# Substitutions in a nanobody against a Dendrobium X8 domain-containing protein

Target, the Dendrobium X8 domain-containing protein: MLQAKRWCIAYPGANPGNLQNDINNICSSIDCSSIQPGGSCYQPNDLVSHASVVFNLYYKAHSSQPSACNFGGDAMFSLSDPCKDQFSVTL

Starting nanobody, numbered sequentially: QVQLQESGGGLVQPGGSLRLSCAASGLTSGYKQVSWYRQAPGKERELVATTRVPKGFTQYADSVKGRFTISRDNAKNTVSLQMNSLKPEDTAVYYCNLESYRGSLSQAYWGQGTQVTVSS

Folding the sequences together gives this model.
């Protein structure tokens, strides 16, 4: 069974404090310079966008294993690259 | 045991419509994302439509946007995919997927698939 092309992003409804903690934990061991000022994924400058980039970095660093896209329920799978694509949100 | 069963596939002419359904049994709680995937012969399985629950955050593949609609019936514990304006390129086996994100646990549930064939 071939793996579907997909990305791991932050669920926009996740608790902001949990998302910030997730970012801090991941970025303690992974290079997150892309979401810092001047980084290629800094814009848009908001928590959900930055968490999404960081979650996806972690997910790819762990061979895109489904279990690497969880973060206590803060993550979800996405059709769009969180750095290069803008999400369409339908609430 | 969680079991998913897809239904509603079949043979349809180009421009036609089908409605796929996915019935979940044995599910007690805890799934967070419901999706439809498809796989055509010789191609990779691709994510077609997905939505987060209970608060919606829905995405569609560009190839189906505007034609397909994912929806849920919480009362019947079913997920549907309305497929309009079907094209031969939509021919594939369609799979329902549920992802459970209970705490640190991650479990995926897949149906057996339902064949959709779009042909004159």
């Amino acid at each position: 069974m071939l793996q579907a092309k997909r990305w791991c992003i932050a669920y926009p409804g996740a608790n902001p404090g949990n998302l910030q903690n997730d970012i801090n934990n991941i970025c303690s061991s992974i290079d997150c310079s892309s979401i810092q000022p001047g980084g290629s994924c800094y814009q848009p400058n908001d928590l959900v966008s930055h968490a999404s980039v960081v979650f996806n970095l972690y997910y790819k660093a762990h061979s895109s294993q489904p279990s690497a896209c969880n973060f206590g329920g803060d993550a979800m799978f996405s059709l769009s690259d969180p750095c290069k694509d803008q999400f369409s949100v339908t609430l | 045991q969680v079991q998913l069963q897809e239904s509603g596939g079949g043979l349809v002419q180009p421009g036609g419509s089908l409605r796929l359904s996915c019935a979940a049994s044995g599910l007690t709680s805890g799934y967070k994302q419901v999706s439809w995937y498809r796989q055509a012969p010789g191609k990779e399985r691709e994510l077609v439509a997905t939505t987060r629950v209970p608060k919606g955050f829905t995405q569609y593949a560009d190839s189906v946007k505007g034609r397909f609609t994912i929806s849920r019936d919480n009362a019947k514990n079913t997920v549907s995919l309305q497929m309009n304006s079907l094209k031969p390129e939509d021919t594939a086996v369609y799979y329902c997927n549920l992802e459970s994100y209970r705490g640190s646990l991650s479990q995926a549930y897949w149906g057996q698939g339902t064949q959709v064939t779009v042909s004159s």

Nothing was measured experimentally; all structures and outcomes were computational predictions.

## 1. F57I

F57I replaced a CDR2 ring that lay against target P12, M76, F87 and V89. Were the binder to take on this substitution, the predicted result would be weaker binding. The variant could not be placed reliably. The smaller, branched isoleucine may have covered this hydrophobic patch less well.

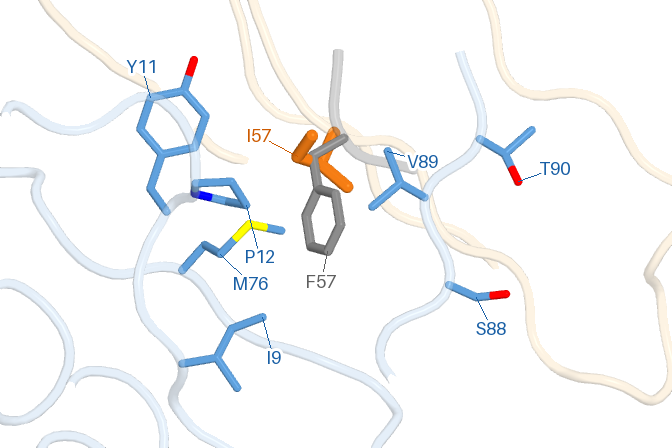
F57I near target P12, M76 and V89, with the old side chain gray, the new one orange and target residues blue. Here and below, any dashes link polar atoms that lie close in one sampled model; the description keeps to bonds found in a majority of the models.

## 2. G56P

G56P changed a CDR2 glycine with no persistent target contact. All told, the variant was predicted to bind more strongly, and it became the parent. Proline formed no lasting contact either, and binder S106 eased away from target N70. Contacts did not explain the gain, although proline may have stiffened the loop in a useful shape.

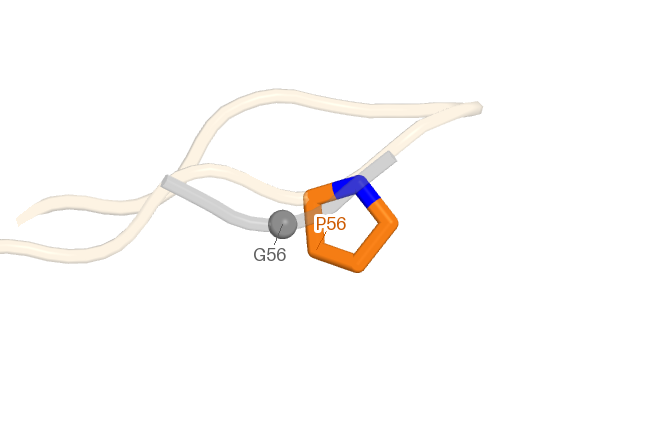
G56P, with no target residue close enough to be drawn.

## 3. E99D and S104N

E99D shortened the CDR3 side chain salt-bridged to target R6, and S104N changed a residue whose backbone hydrogen-bonded to target N70. By prediction, the variant might well bind about as tightly as the parent, which was kept. D99 retained contact with target F77 but lost the bridge, and N104 only grazed target N70 and G72. Both polar interactions appeared dispensable.

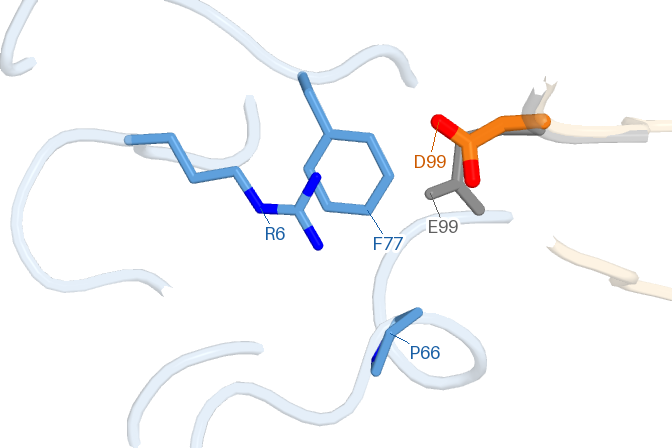
E99D near target R6, P66 and F77.

## 4. K55G and L105P

K55G altered a CDR2 residue whose backbone bonded to target Y11, and L105P a CDR3 residue that brushed target N70. Adopting both brought a large predicted loss of binding. No dependable binding mode emerged. Either glycine's flexibility or proline's constraint could have disturbed a loop.

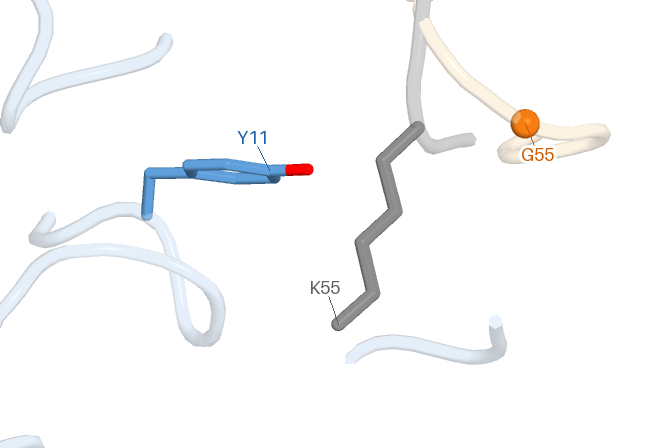
K55G beside target Y11.

## 5. F57M and L105N

F57M removed the ring resting on target P12 and M76, while L105N replaced the leucine skimming target N70. Overall, the variant was predicted to bind far more weakly. Its placement was uncertain. Flexible methionine may have been a poor stand-in for a flat ring, though L105N could also have contributed.

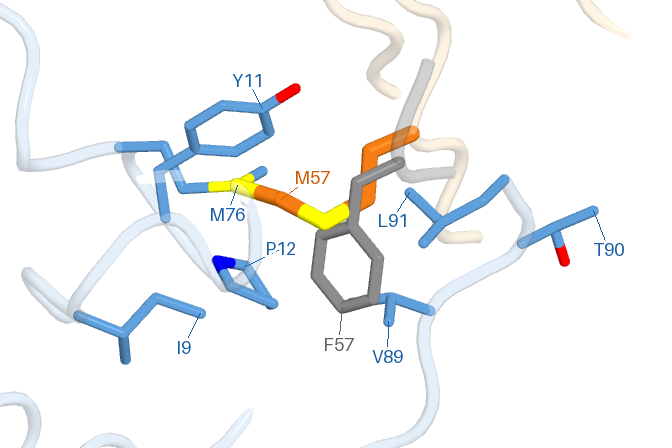
F57M near target P12, M76 and V89.

## 6. F57M and E99F

F57M, facing target P12 and M76, was paired with E99F, at the glutamate touching target R6 and F77. The variant was expected to bind much less tightly than the parent. No reliable complex was obtained. Loss of the CDR2 ring and added bulk in CDR3 were both plausible causes.

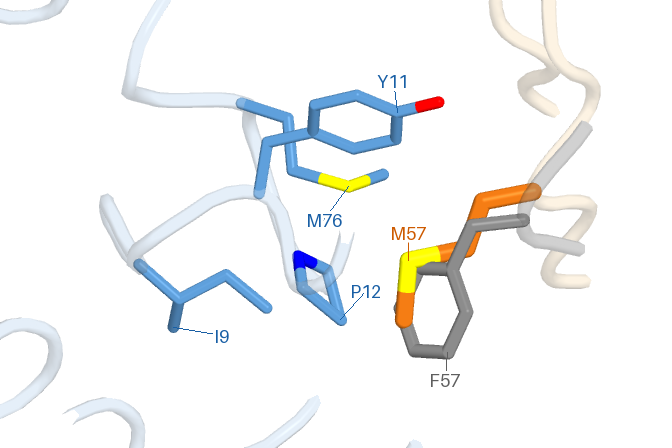
F57M near target I9, Y11, P12 and M76.

## 7. Y101H

Y101H exchanged a CDR3 tyrosine that leaned on target N70. Making this substitution left predicted binding essentially unchanged, and the parent was kept. Histidine met the same residue, suggesting that either polar ring could supply this contact.

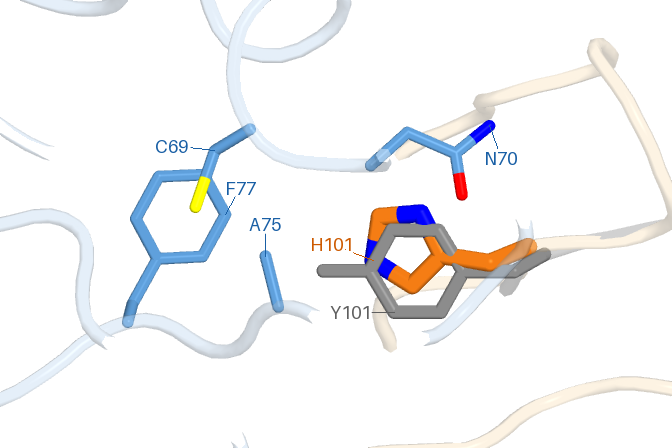
Y101H near target C69, N70, A75 and F77.

## 8. Q33E and G103Y

Q33E changed a CDR1 glutamine that contacted target M76 and F77 and hydrogen-bonded to the F77 backbone; G103Y enlarged a residue grazing target N70 and G72. Altogether, modelled binding was far weaker. The variant had no trustworthy orientation. Glutamate lacks glutamine's hydrogen-bond donor and may have put charge against a nonpolar surface, but the tyrosine's effect could not be separated.

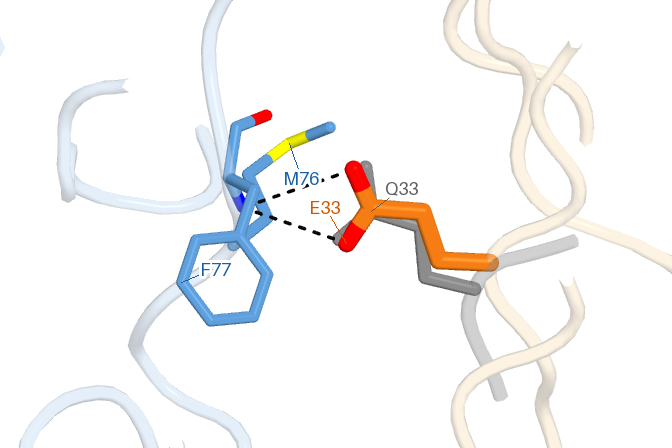
Q33E beside target M76 and F77.

## 9. K55N and S106A

K55N changed the residue backbone-bonded to target Y11, and S106A a CDR3 serine lightly touching target P66, S67 and N70. The variant was expected to bind less tightly than the parent. A106 kept those light contacts, but N55 only brushed target Y11. Binder R52 lost its bond to target A75, while binder Y101 gained one to target C69. A looser CDR2 grip may have been responsible.

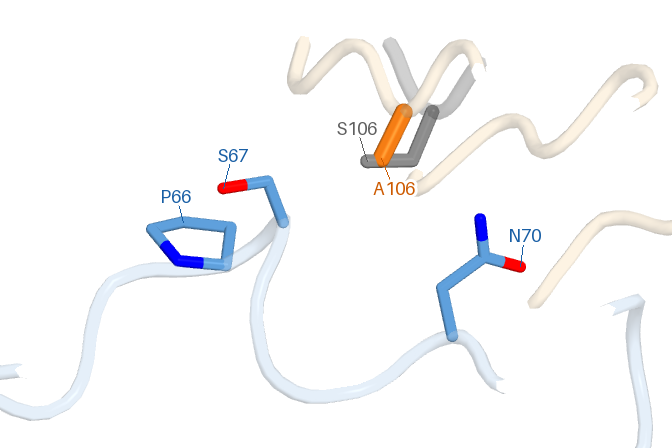
S106A near target P66, S67 and N70.

## 10. L105Q and S106M

L105Q and S106M replaced residues in glancing contact with target N70 and, for the serine, P66 and S67. Introducing the pair reduced predicted binding. Q105 remained peripheral, whereas M106 settled against target P66 and S67. These contacts did not account for the loss.

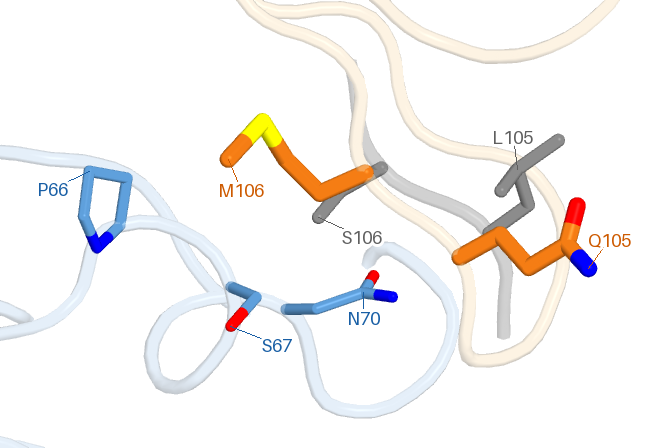
S106M and L105Q near target P66, S67 and N70.

## 11. S104T and S106K

S104T altered the serine backbone-bonded to target N70, and S106K the serine skirting target P66, S67 and N70. All told, computed binding was far weaker. The variant could not be positioned with confidence. A long, charged lysine may have fitted poorly, although neither substitution was tested alone.

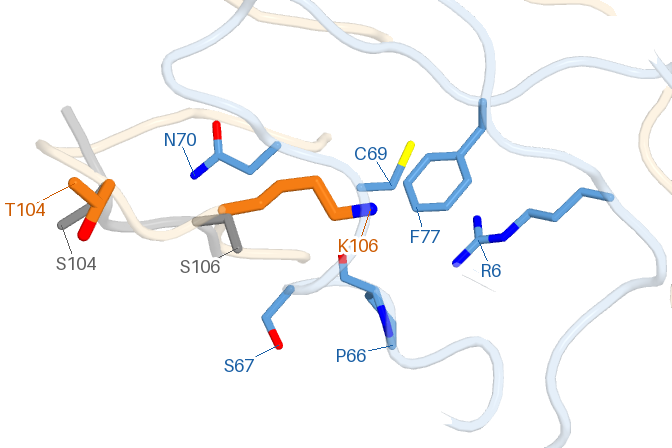
S106K and S104T, overlaid on the parent's pose, near target R6, P66, S67 and N70.

## 12. R52L and F57L

R52L removed a CDR2 arginine that lay against target Y11 and bonded to the G73 and A75 backbones; F57L removed the ring on target P12 and M76. The variant was predicted to bind less tightly than the parent. The binder shifted, with L52 meeting target Y11 and M76, and L57 meeting target M76 and V89. The bond to target Y11 and the salt bridge to target R6 also disappeared. The leucines apparently preserved hydrophobic contact without holding the original orientation.

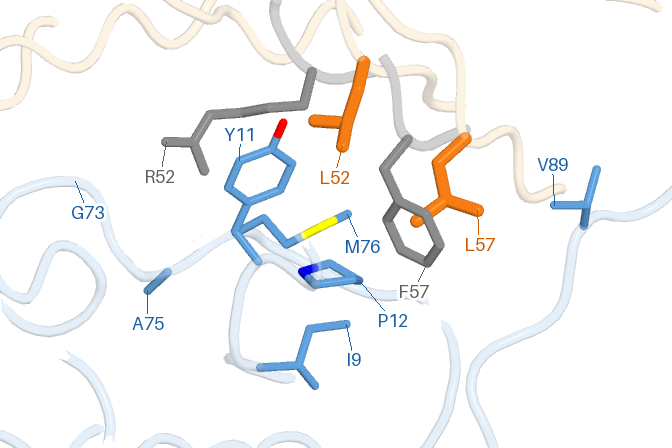
F57L and R52L near target Y11, P12, G73, A75 and M76.

## 13. Y101F and S104T

Y101F removed the hydroxyl from the ring touching target N70, and S104T changed the serine backbone-bonded to that residue. Taking on both improved predicted binding, and the variant became the parent. F101 reached target A75, M76 and F77 as well as N70, which T104 only grazed. Binder V53 and P54 gained contacts with target Y11, and binder S106 bonded to target N70. The less polar ring probably suited the hydrophobic strand, though its contribution was not isolated.

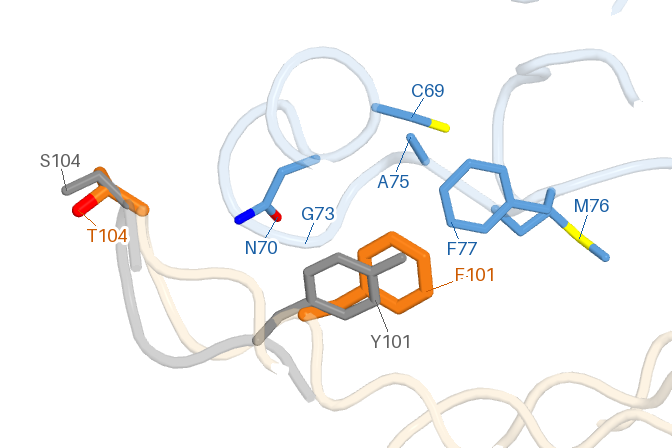
Y101F and S104T near target N70, A75, M76 and F77.

## 14. K55I and G103R

K55I replaced a lysine that touched target G13 and was backbone-bonded to target Y11; G103R replaced a glycine now bonded to target N70. Overall, the variant was predicted to bind more strongly and became the parent. I55 preserved both contacts, and R103 rested on target G72. Binder F101 reached target C69, and the binder's R102 backbone bonded to target N70 in place of positions 103, 105 and 106. The salt bridge to target R6 was lost. A reseated CDR3 or a stiffer CDR2 could have explained the gain.

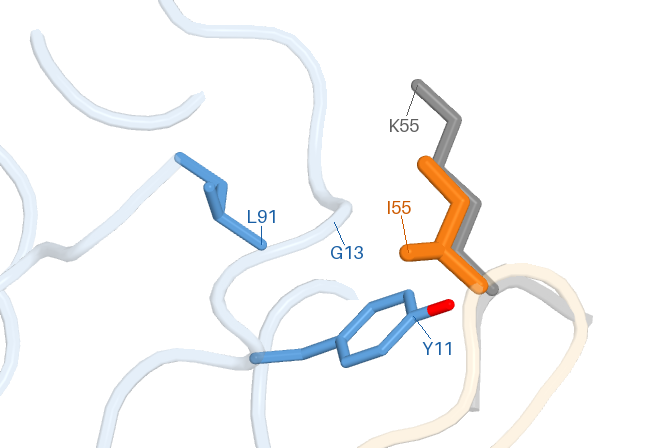
K55I near target Y11, G13 and L91.

## 15. F101E and L105M

F101E replaced the ring contacting target C69, N70, A75, M76 and F77, and L105M the leucine brushing target N70. The variant was expected to bind far less tightly than the parent. E101 only skimmed target N70, M105 had no stable contact, and CDR2 lost packing against target Y11 and G13. Exchanging a well-seated hydrophobic ring for a charge seemed the likelier cause.

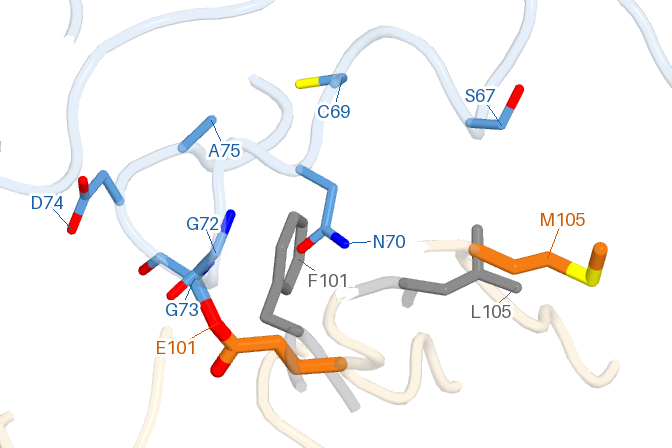
F101E and L105M near target C69, N70 and A75.

## 16. V34M and S106T

V34M changed a CDR1 valine without lasting target contact, and S106T a serine grazing target N70. Adopting the pair caused a large loss of predicted binding. Yet T106 hydrogen-bonded to target P66, C69 and N70 and touched F77, and the salt bridge to target R6 returned. M34 stayed off the interface, while contacts from binder R45, V53 and F101 to target L2, Y11 and C69, respectively, were lost. Methionine may have disturbed the nanobody's interior, or threonine may have displaced CDR3.

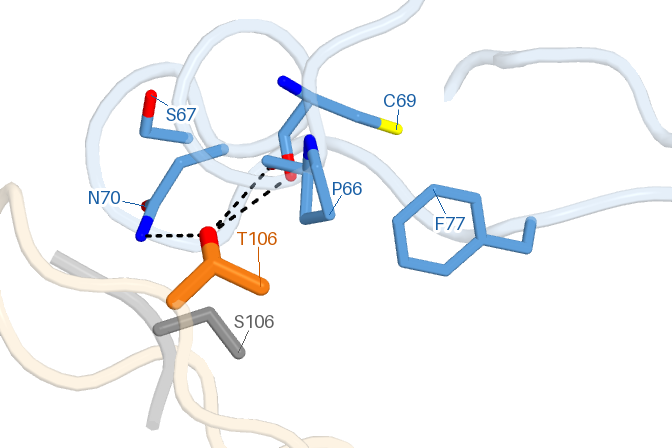
S106T near target P66, C69, N70 and F77.

## 17. Q33Y and R103Q

Q33Y replaced the glutamine engaging target M76 and F77, and R103Q the arginine on target G72. Altogether, the variant was predicted to bind much more weakly. No reliable arrangement was found. Tyrosine may have been too bulky to reproduce glutamine's bond to the target backbone, though R103Q could have shared the blame.

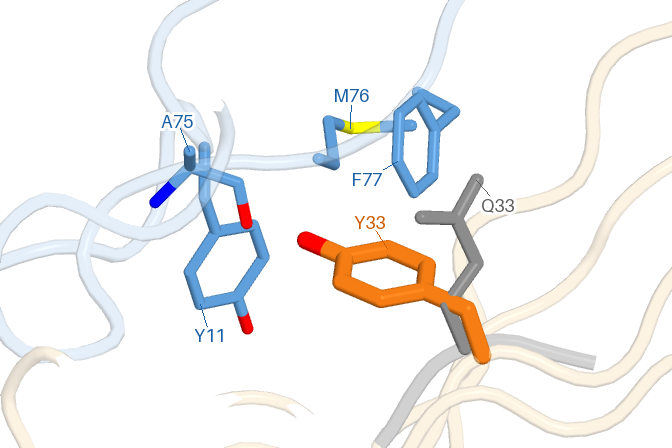
Q33Y, overlaid on the parent's pose, near target Y11, M76 and F77.

## 18. R52Y

R52Y replaced the arginine that touched target Y11 and M76 and bonded to the G73 and A75 backbones. Taken alone, it was predicted to make binding far weaker than the parent's. Y52 kept contact with target M76 but bonded to the F77 backbone instead. Contacts around target Y11 rearranged, binder Q33 left target M76, and the salt bridge to target R6 returned. A single hydroxyl probably could not replace arginine's multiple hydrogen-bond donors.

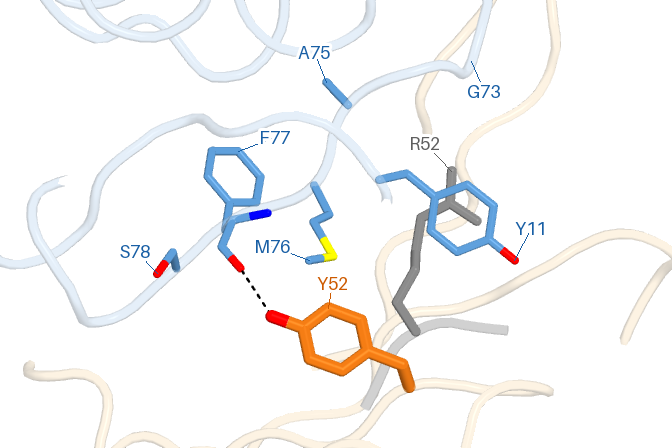
R52Y near target Y11, G73, A75, M76 and F77.

## Final design and target preferences

The best design came from variant 14, carried K55I, G56P, Y101F, G103R and S104T, and was predicted to bind far better than the starting nanobody, with a confidently modelled interface.

Final sequence: QVQLQESGGGLVQPGGSLRLSCAASGLTSGYKQVSWYRQAPGKERELVATTRVPIPFTQYADSVKGRFTISRDNAKNTVSLQMNSLKPEDTAVYYCNLESFRRTLSQAYWGQGTQVTVSS

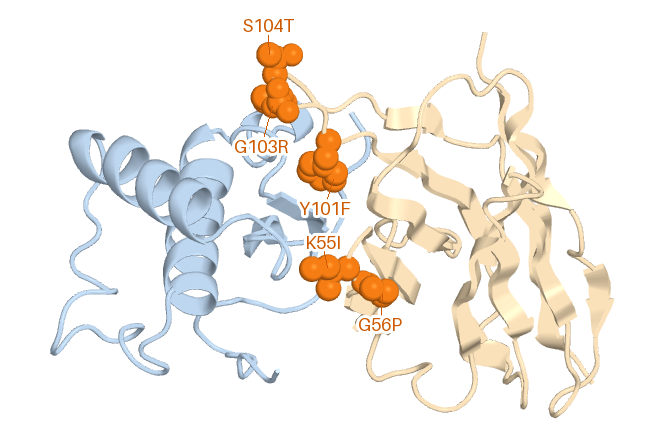
The final complex, with the target pale blue, the binder pale orange and side chains differing from the start as orange spheres.

The predictions favored a binder built around the target's A75–S78 strand and the loops bearing Y11 and N70. Phenylalanines at binder positions 57 and 101 covered hydrophobic surface, while binder R52 and Q33 hydrogen-bonded to the target backbone. Binder Y37, R45, L47 and Q59 added contacts but were never varied. Proline was favored at binder position 56 without steady target contact; I55 with R103, and F101 with T104, were supported as pairs.

The predictions disfavored aliphatic replacements for binder F57 and loss of binder R52. Variants that replaced binder Q33, L105 or S106, or put glutamate at 101, also fared worse, always alongside a second substitution. Neither the salt bridge to target R6 nor extra hydrogen bonds ensured improvement: preserving the aromatic contacts and the bonds from binder Q33 and R52 appeared to matter more.